Q: What chemical problem does this site pose for a binder?

A: The target, a transporter from Hymenobacter, offers a helical surface where aromatic and aliphatic side chains lie among amides and arginines. A binder has to cover the greasy parts without stranding polar groups away from water or a partner. All structures and binding effects here are computed, not measured.

Q: The target sequence is: MWFWTYRSQLQAATARSEAAGYQLQTQRLELSSLYEQALADTRKFSASLGYYEQTGVPQSGAIISQSQRLFRAGEISYLVLIQSLNQAFAIQNTYLTTIRDYRQALIELNYLRGE

The starting minibinder, 94 residues long, is: DLEELERVSRRIQALLNHFARLDRDDDDDDDDDDDDERIAEEIFALANALQRYIDDLLNGDDPDSPIDIIRRPLRSAADAIDREDGRRRRARRQ

Folding the sequences together gives this model.
Amino acid sequence: MWFWTYRSQLQAATARSEAAGYQLQTQRLELSSLYEQALADTRKFSASLGYYEQTGVPQSGAIISQSQRLFRAGEISYLVLIQSLNQAFAIQNTYLTTIRDYRQALIELNYLRGE
Amino acid sequence: DLEELERVSRRIQALLNHFARLDRDDDDDDDDDDDDERIAEEIFALANALQRYIDDLLNGDDPDSPIDIIRRPLRSAADAIDREDGRRRRARRQ
């Protein structure tokens, strides 16, 4: 065996070790990017939930109550009633969707934290 | 859980659209007032049940499953609309 054969084997092992290190660093950068994404999503959905809790959900309840009162009084038609209830249900559906999306963002955030 | 709530909300919107379609296709005038009022009351009961569930969520309560709270109102509204749809189809064939 020549000594440059031994040196080549050592250089190949060093290159494999360095390649493994770069793969690990790349993986950590990808996890860091996913973490920042989950954090941004969490902040976005938290702000949306604040709006629905303070304004949207009470508004949907008011639409339902007002529509019922006006319909019983004969002041709105069936068409107007249905349009108003569709508006109220759209608000409710978006709130429920936002809760789901917020919880999914929290689960992702906690997973990336190791929790 | 929340997935069932989304399915329930979509089914409610489908019921409202079905009822609106009956109202648009209906060239009846006065004869259907009692049935339309009854269907509207079932939809109001369903809407109020869902709103109450959402209000409980806002207060940090852990209410029963959405299906358990609104299953009866949802079934009642669906049955009322289906009965009206069937009645109107038979009337058109005469």
């Amino acid at each position: 065996m020549w000594f440059w054969t031994y040196r080549s084997q050592l250089q190949a092992a060093t290159a494999r070790s360095e390649a493994a290190g770069y793969q690990l660093q790349t993986q950590r950068l990808e996890l860091s990017s996913l973490y920042e994404q989950a954090l941004a999503d969490t902040r976005k959905f938290s702000a949306s939930l604040g709006y629905y809790e303070q304004t949207g959900v009470p508004q949907s309840g008011a639409i339902i109550s007002q529509s019922q009162r006006l319909f019983r009084a004969g002041e709105i038609s069936y068409l107007v009633l249905i349009q108003s209830l569709n508006q109220a249900f759209a608000i409710q559906n978006t709130y429920l969707t936002t809760i789901r999306d917020y919880r999914q963002a929290l689960i992702e955030l906690n997973y990336l934290r190791g929790e | 859980d929340l997935e069932e709530l989304e399915r329930v909300s979509r089914r409610i919107q489908a019921l409202l659209n079905h009822f609106a379609r009956l109202d648009r296709d209906d060239d009846d005038d006065d004869d259907d007032d009692d049935d339309d009022e009854r269907i509207a009351e079932e939809i109001f009961a369903l809407a109020n049940a869902l709103q109450r569930y959402i209000d409980d969520l806002l207060n940090g309560d852990d209410p029963d499953s959405p299906i358990d709270i609104i299953r009866r109102p949802l079934r009642s509204a669906a049955d009322a609309i289906d009965r009206e749809d069937g009645r109107r189809r038979r009337a058109r064939r005469q």

I'm worried that editing the binder with A40L+F44R might wreck binding. Should I be?

A: Yes, binding is predicted to worsen. These helix 2 edits enlarge a small side chain and swap a ring for a charge, but neither design can be placed reliably on the target, so contacts offer no explanation. The start remains the baseline, the best design so far.

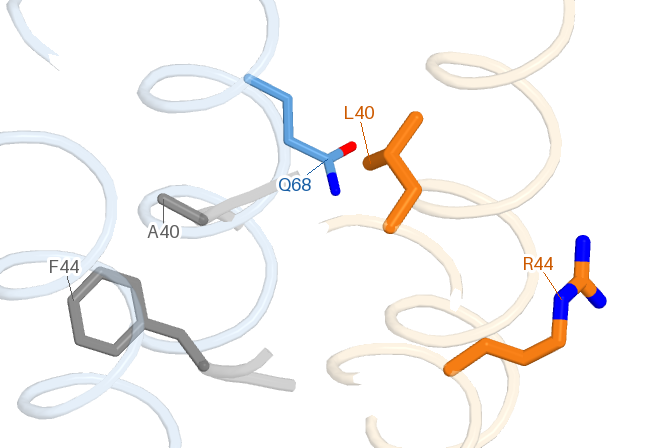
A40L+F44R near target Gln68, with the old binder laid onto the new pose, old side chains gray, new ones orange and target residues blue. The close-ups each come from a single predicted structure, whose polar contacts are dashed; a bond that most other predictions lack is treated as absent in the text.

Q: Is the I39T variant going to bind the target worse?

A: No, it is predicted to bind better, and it becomes the baseline. The binder now takes a definite position, with Thr39 on helix 2 just grazing target Tyr78. So faint a contact hardly explains the gain.

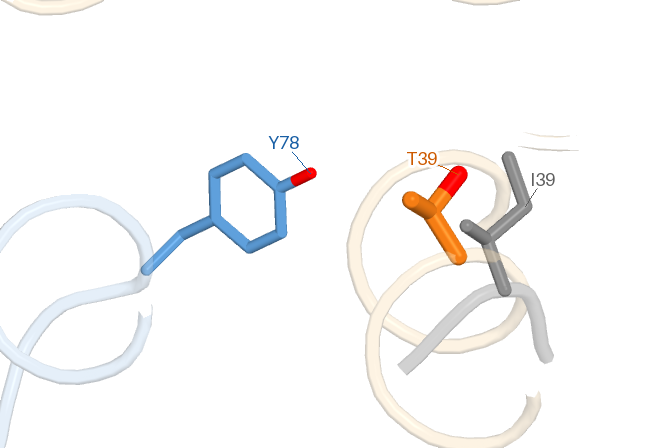
I39T beside target Tyr78.

Q: Is R38E+A78L likely to gain or lose affinity?

A: Likely to gain, so both edits carry forward. Neither position, on helices 2 and 3 respectively, keeps contact with the target before or after. Elsewhere, binder Leu50 meets target Gln92 and binder Asp23 leaves target Leu79, suggesting an indirect effect.

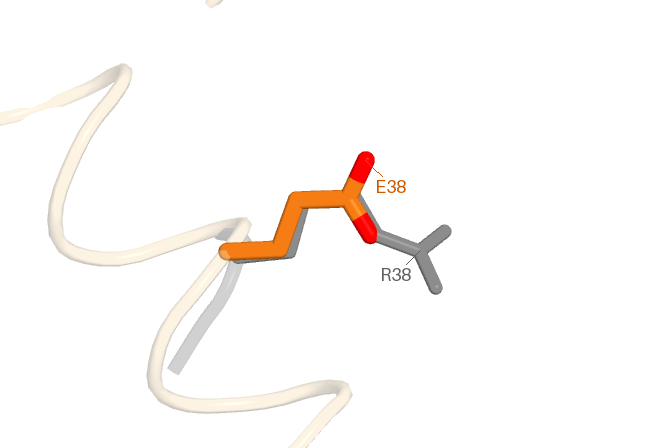
R38E, with no target residue close enough to draw.

Q: Could F19Y+A47T cost the binder some of its grip?

A: Yes, the modelled grip loosens greatly, and the baseline stays. Binder Phe19 on helix 1 lies against target Ile82, Asn86 and Phe89. Binder Ala47 on helix 2 fits against target Ile64 and Phe89 and makes a backbone hydrogen bond to target Gln92. The variant has no reliable placement; perhaps one or both spots cannot take extra bulk and a hydroxyl.

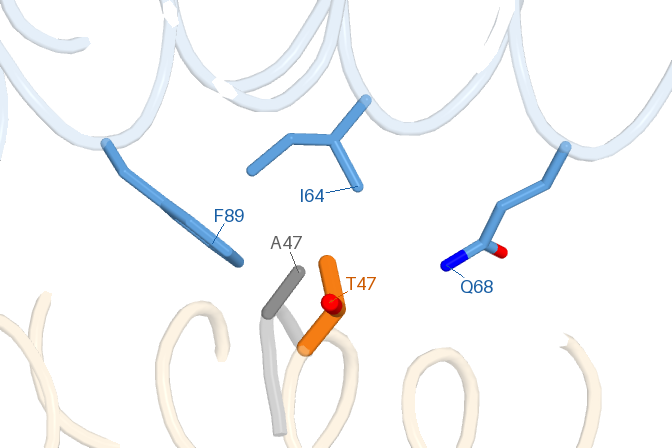
A47T with target Ile64, Gln68 and Phe89.

Q: For I12V, which way does binding move?

A: Neither way appreciably, by prediction, so the edit is not kept. Both side chains rest on target Asn93 from helix 1, which suggests isoleucine's extra carbon is dispensable.

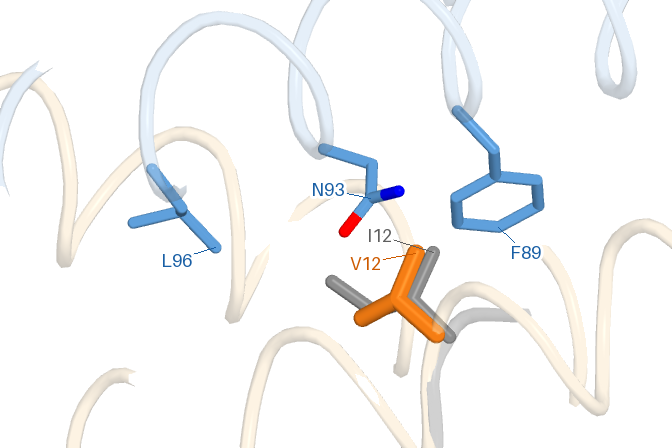
I12V with target Phe89, Asn93 and Leu96.

Q: I'm tempted to drop L50N+I81L. Would I miss a better binder?

A: No, drop it; predicted binding declines sharply. On binder helix 2, Leu50 covers target Phe89 and Gln92, whereas Asn50 only brushes the latter, and binder Leu46 also loses Phe89. The new leucine on helix 3 reaches target Leu39, where isoleucine had no lasting partner. Uncovering the target's ring may outweigh such gains, though the edits are not separated.

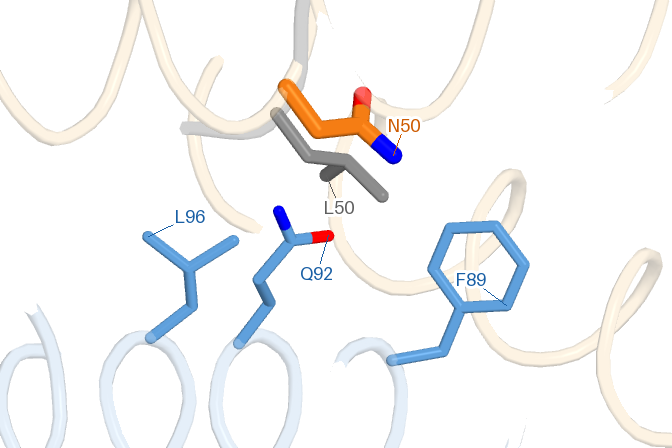
L50N with target Phe89, Gln92 and Leu96.

Q: Should I worry that L5N+N48F might wreck binding?

A: Yes, it is predicted to worsen greatly, so the baseline holds. Binder Leu5 on helix 1 leans on target Arg100 and Arg103, while binder Asn48 on helix 2 skims target Ile64 and Gln68. The variant finds no settled position. Lost nonpolar contact with the arginines or crowding by the new ring could be responsible.

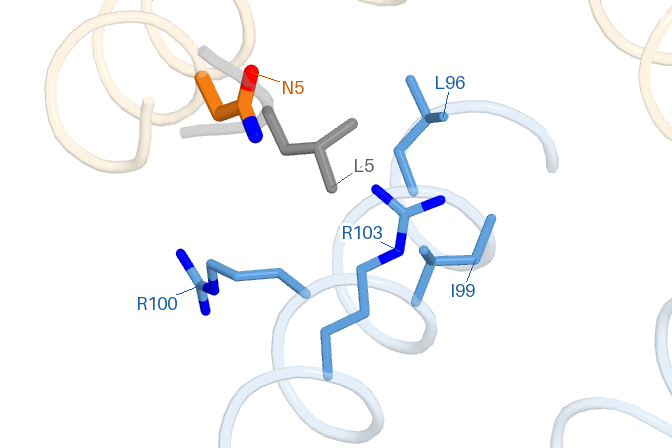
L5N, laid onto the earlier design's pose, with target Leu96, Ile99, Arg100 and Arg103.

Q: Will Q13L+A40N+E41Y bind the target worse?

A: Yes, far worse in the prediction, and it is discarded. In the baseline, Gln13 on helix 1 grazes target Asn93. On binder helix 2, Ala40 nestles against target Phe71 and Tyr78, and Glu41 forms a salt bridge with target Arg72. The variant cannot be placed reliably, plausibly because an amide crowds the rings or the charge pair disappears.

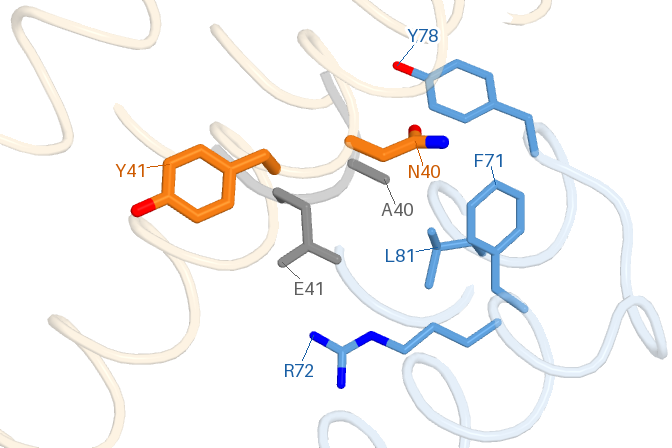
A40N+E41Y with target Phe71, Arg72, Tyr78 and Leu81.

Q: How would you assess I12N+L46E, as a gain or a loss of affinity?

A: Likely a large loss, leaving the baseline unchanged. Binder Ile12 touches target Asn93, and binder Leu46 on helix 2 touches target Phe89; where the variant sits is uncertain. Both edits put polar groups in place of hydrocarbon, and stripping their water is probably costly.

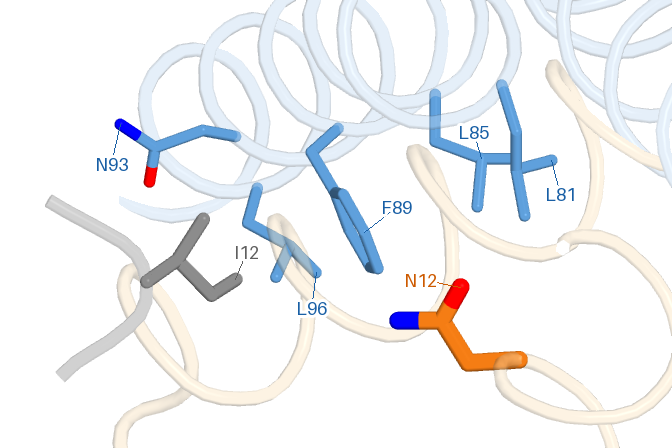
I12N, laid onto the earlier design's pose, with target residues including Phe89, Asn93 and Leu96.

Q: Could D36N+N59H+R93A loosen the grip?

A: No, the computed grip tightens, and all three edits enter the baseline. Binder Asn36 on helix 2 lies against target Tyr78 as the aspartate did, and a neutral amide may suit that ring better. Binder positions 59 on helix 2 and 93 on helix 3 have no lasting target contact either way. Binder Leu57 also gains target Ile99, but no single edit can be credited.

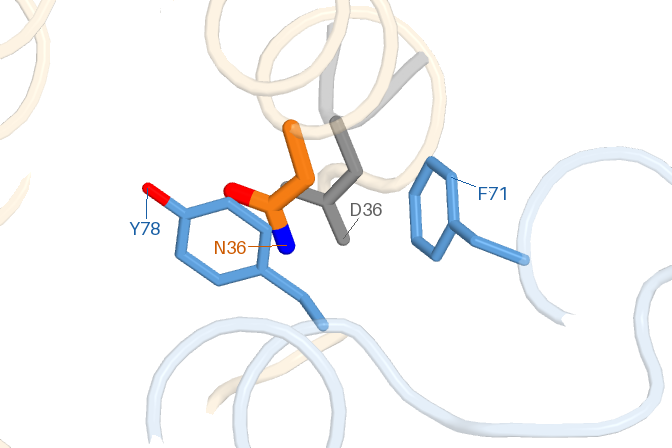
D36N with target Phe71 and Tyr78.

Q: What is the direction of any change with E41Q+L50P?

A: Steeply downward, as modelled, so neither is kept. Glutamine cannot preserve the salt bridge to target Arg72, and proline probably distorts helix 2 where leucine covers target Phe89 and Gln92. No dependable arrangement emerges for the variant.

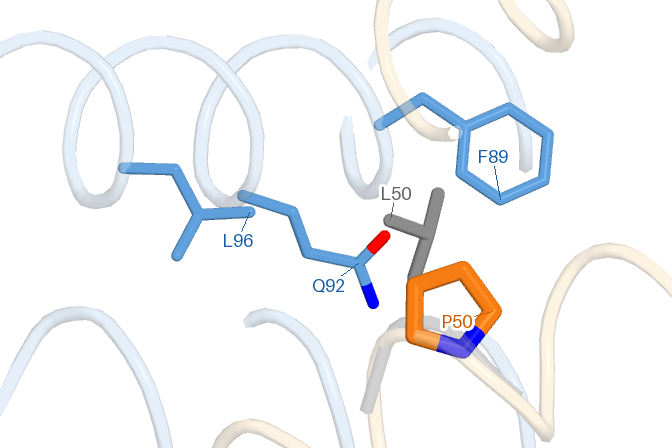
L50P with target Phe89, Gln92 and Leu96.

Q: Would skipping L2M+L50D+L57A mean missing a better binder?

A: No, skip it; binding is expected to fall a long way. Binder Leu2 on helix 1 contacts target Arg100 and Arg103, while on helix 2, Leu50 covers target Phe89 and Gln92 and Leu57 meets target Ile99. The variant has no clear placement. A carboxylate beside the target's ring is a plausible culprit, but three leucines go at once.

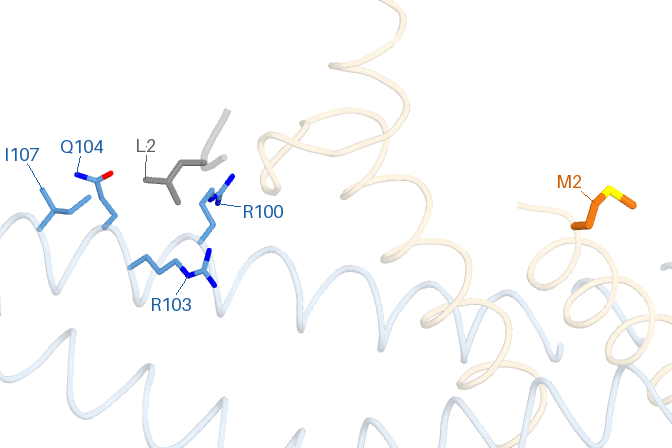
L2M, laid onto the earlier design's pose, with target Arg100, Arg103, Gln104 and Ile107.

Q: I'm worried F19L might damage binding. Should I be?

A: Yes, predicted binding worsens, so binder Phe19 stays. Leucine retains target Ile82 but loses target Asn86 and Phe89, and a new contact between binder Ile43 and target Leu85 does not compensate. Being hydrophobic seems insufficient here; the ring's reach probably matters.

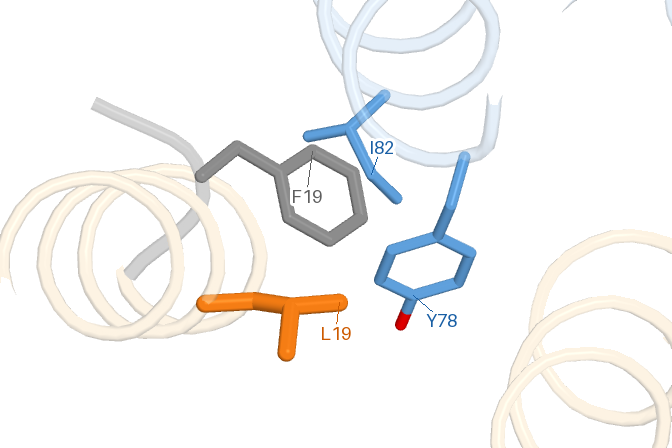
F19L with target Tyr78 and Ile82, the old binder laid onto the new pose.

Q: Is L16M+D28G going to bind worse?

A: No, better by prediction, and it becomes the baseline. On binder helix 1, Met16 keeps leucine's contacts with target Asn86, Phe89 and Ala90 and adds a backbone hydrogen bond to that asparagine. Binder Ile43 gains target Leu85, while binder Leu57 loses target Ile99. Flexible methionine may let the helix settle, though the glycine could contribute from its loop, where neither it nor the aspartate steadily touches the target.

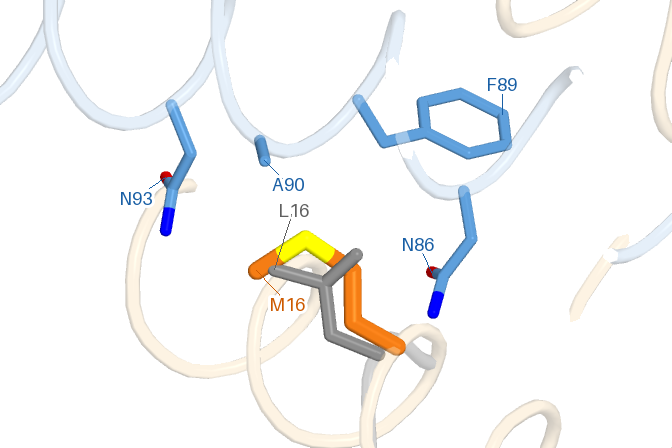
L16M with target Asn86, Phe89, Ala90 and Asn93.

Q: Is I43L+Q51R likely to gain or lose affinity?

A: Likely neither; predicted affinity holds, and so does the baseline. On binder helix 2, Leu43 keeps target Leu85 but loses target Phe89. Binder Gln51 hydrogen-bonds to the target's Ser60, Gln92 and Val57 backbone and touches its Gly61, whereas arginine only brushes Gln92. New contacts may compensate: binder Leu57 and Leu58 reach target Ile99, and Leu57 makes a backbone hydrogen bond to target Arg103.

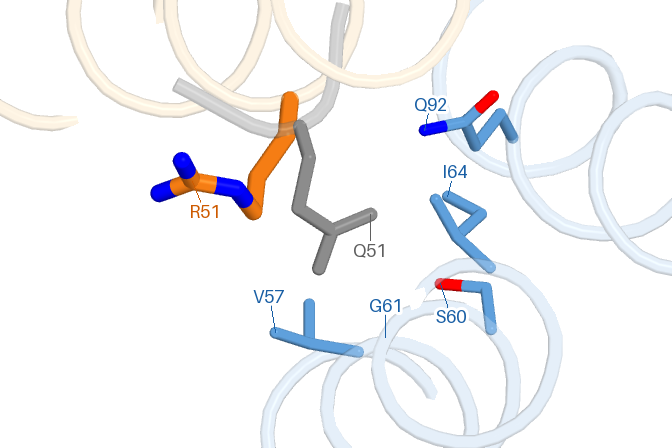
Q51R with target Val57, Ser60, Gly61, Ile64 and Gln92.

Q: Could Q13L+L15V cost some grip?

A: Yes, the modelled grip loosens, and the pair is set aside. On binder helix 1, Leu13 meets target Asn93 more fully than glutamine does, and Val15, like leucine, touches target Phe89. However, binder Met16 loses its backbone hydrogen bond to target Asn86, hinting at an unfavorable shift of the helix.

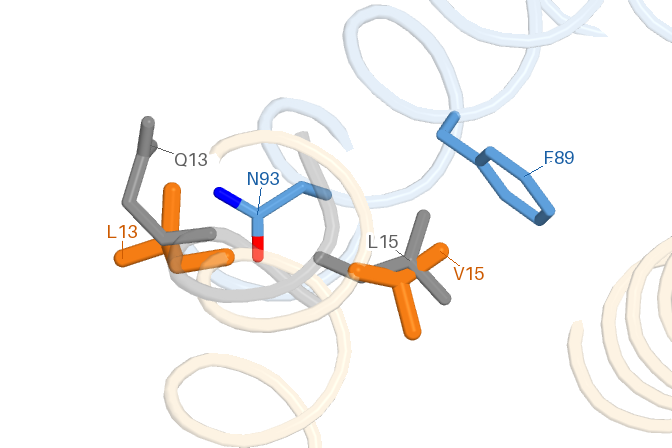
Q13L+L15V with target Phe89 and Asn93.

Q: In which direction does E6I take binding?

A: Downward: predicted binding deteriorates greatly, so binder Glu6 stays. From helix 1 it lies against target Arg100; isoleucine keeps that contact and adds target Leu96. Yet binder Leu2, Ile12 and Leu15 lose target Arg103, Asn93 and Phe89 respectively, even as binder Glu3 forms a salt bridge with target Arg100. Glutamate at position 6 may help align the helix by complementing the arginine's charge.

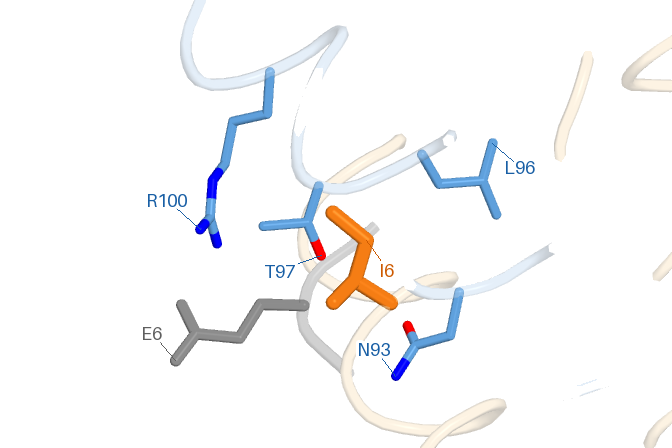
E6I with target Asn93, Leu96, Thr97 and Arg100, the old binder laid onto the new pose.

Q: If I drop E6I+Q13L+D85E, do I miss a better binder?

A: No, computed binding declines severely. Binder Ile6 again touches target Leu96 and Arg100, and binder Leu13 meets target Phe89 and Ala90 instead of grazing Asn93. Position 85 on binder helix 3 still has no steady partner. Binder Ile12 and Leu15 lose their contacts, and Met16 its hydrogen bond. The previous round suggests E6I could account for much of this.

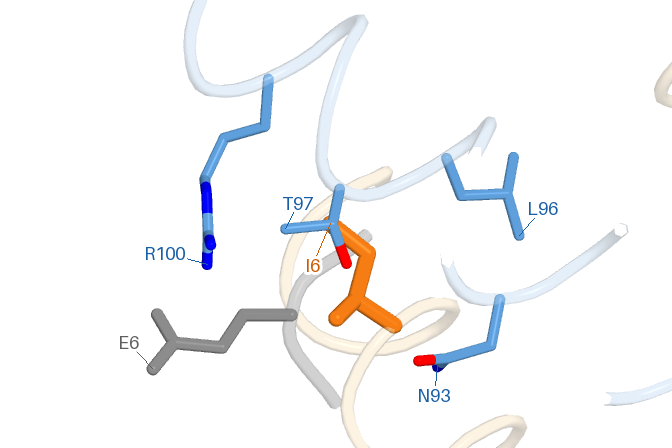
E6I with target Asn93, Leu96, Thr97 and Arg100.

Q: Which design comes out best overall?

A: The one carrying L16M+D28G+D36N+R38E+I39T+N59H+A78L+R93A. It is predicted to bind far better than the start, and its interface is modelled with confidence.

Its sequence is: DLEELERVSRRIQALMNHFARLDRDDDGDDDDDDDNEETAEEIFALANALQRYIDDLLHGDDPDSPIDIIRRPLRSALDAIDREDGRRRRARAQ

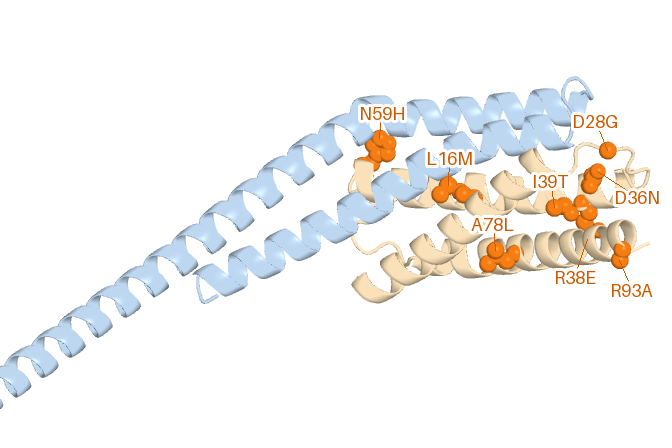
The whole final complex, with the target pale blue, the binder pale orange and side chains that differ from the start as orange spheres.

Q: So what does this target want from a binder?

A: The predictions favor two helices enclosing target Phe89 with nonpolar side chains: binder Leu15, Met16 and Phe19 on one, and Ile43, Leu46, Ala47 and Leu50 on the other. Phenylalanine is preferred at binder position 19, while small alanines appear to suit 40 and 47. Binder Phe44 spreads across target Ser67, Gln68, Phe71, Leu81 and Leu85.

Around that core, they favor binder Glu6 by target Arg100, binder Glu41 paired with target Arg72, and threonine over isoleucine at binder position 39. Position 12 accepts valine, and the hydrogen bonds of binder Gln51 seem replaceable when other contacts form.

They argue against polar residues or proline in place of the core leucines, larger side chains at those alanines, and removal of the arginine-facing glutamates, though much of that evidence comes from combined edits. An added hydrophobic contact seems to help little if the rest of the helix loses its hold.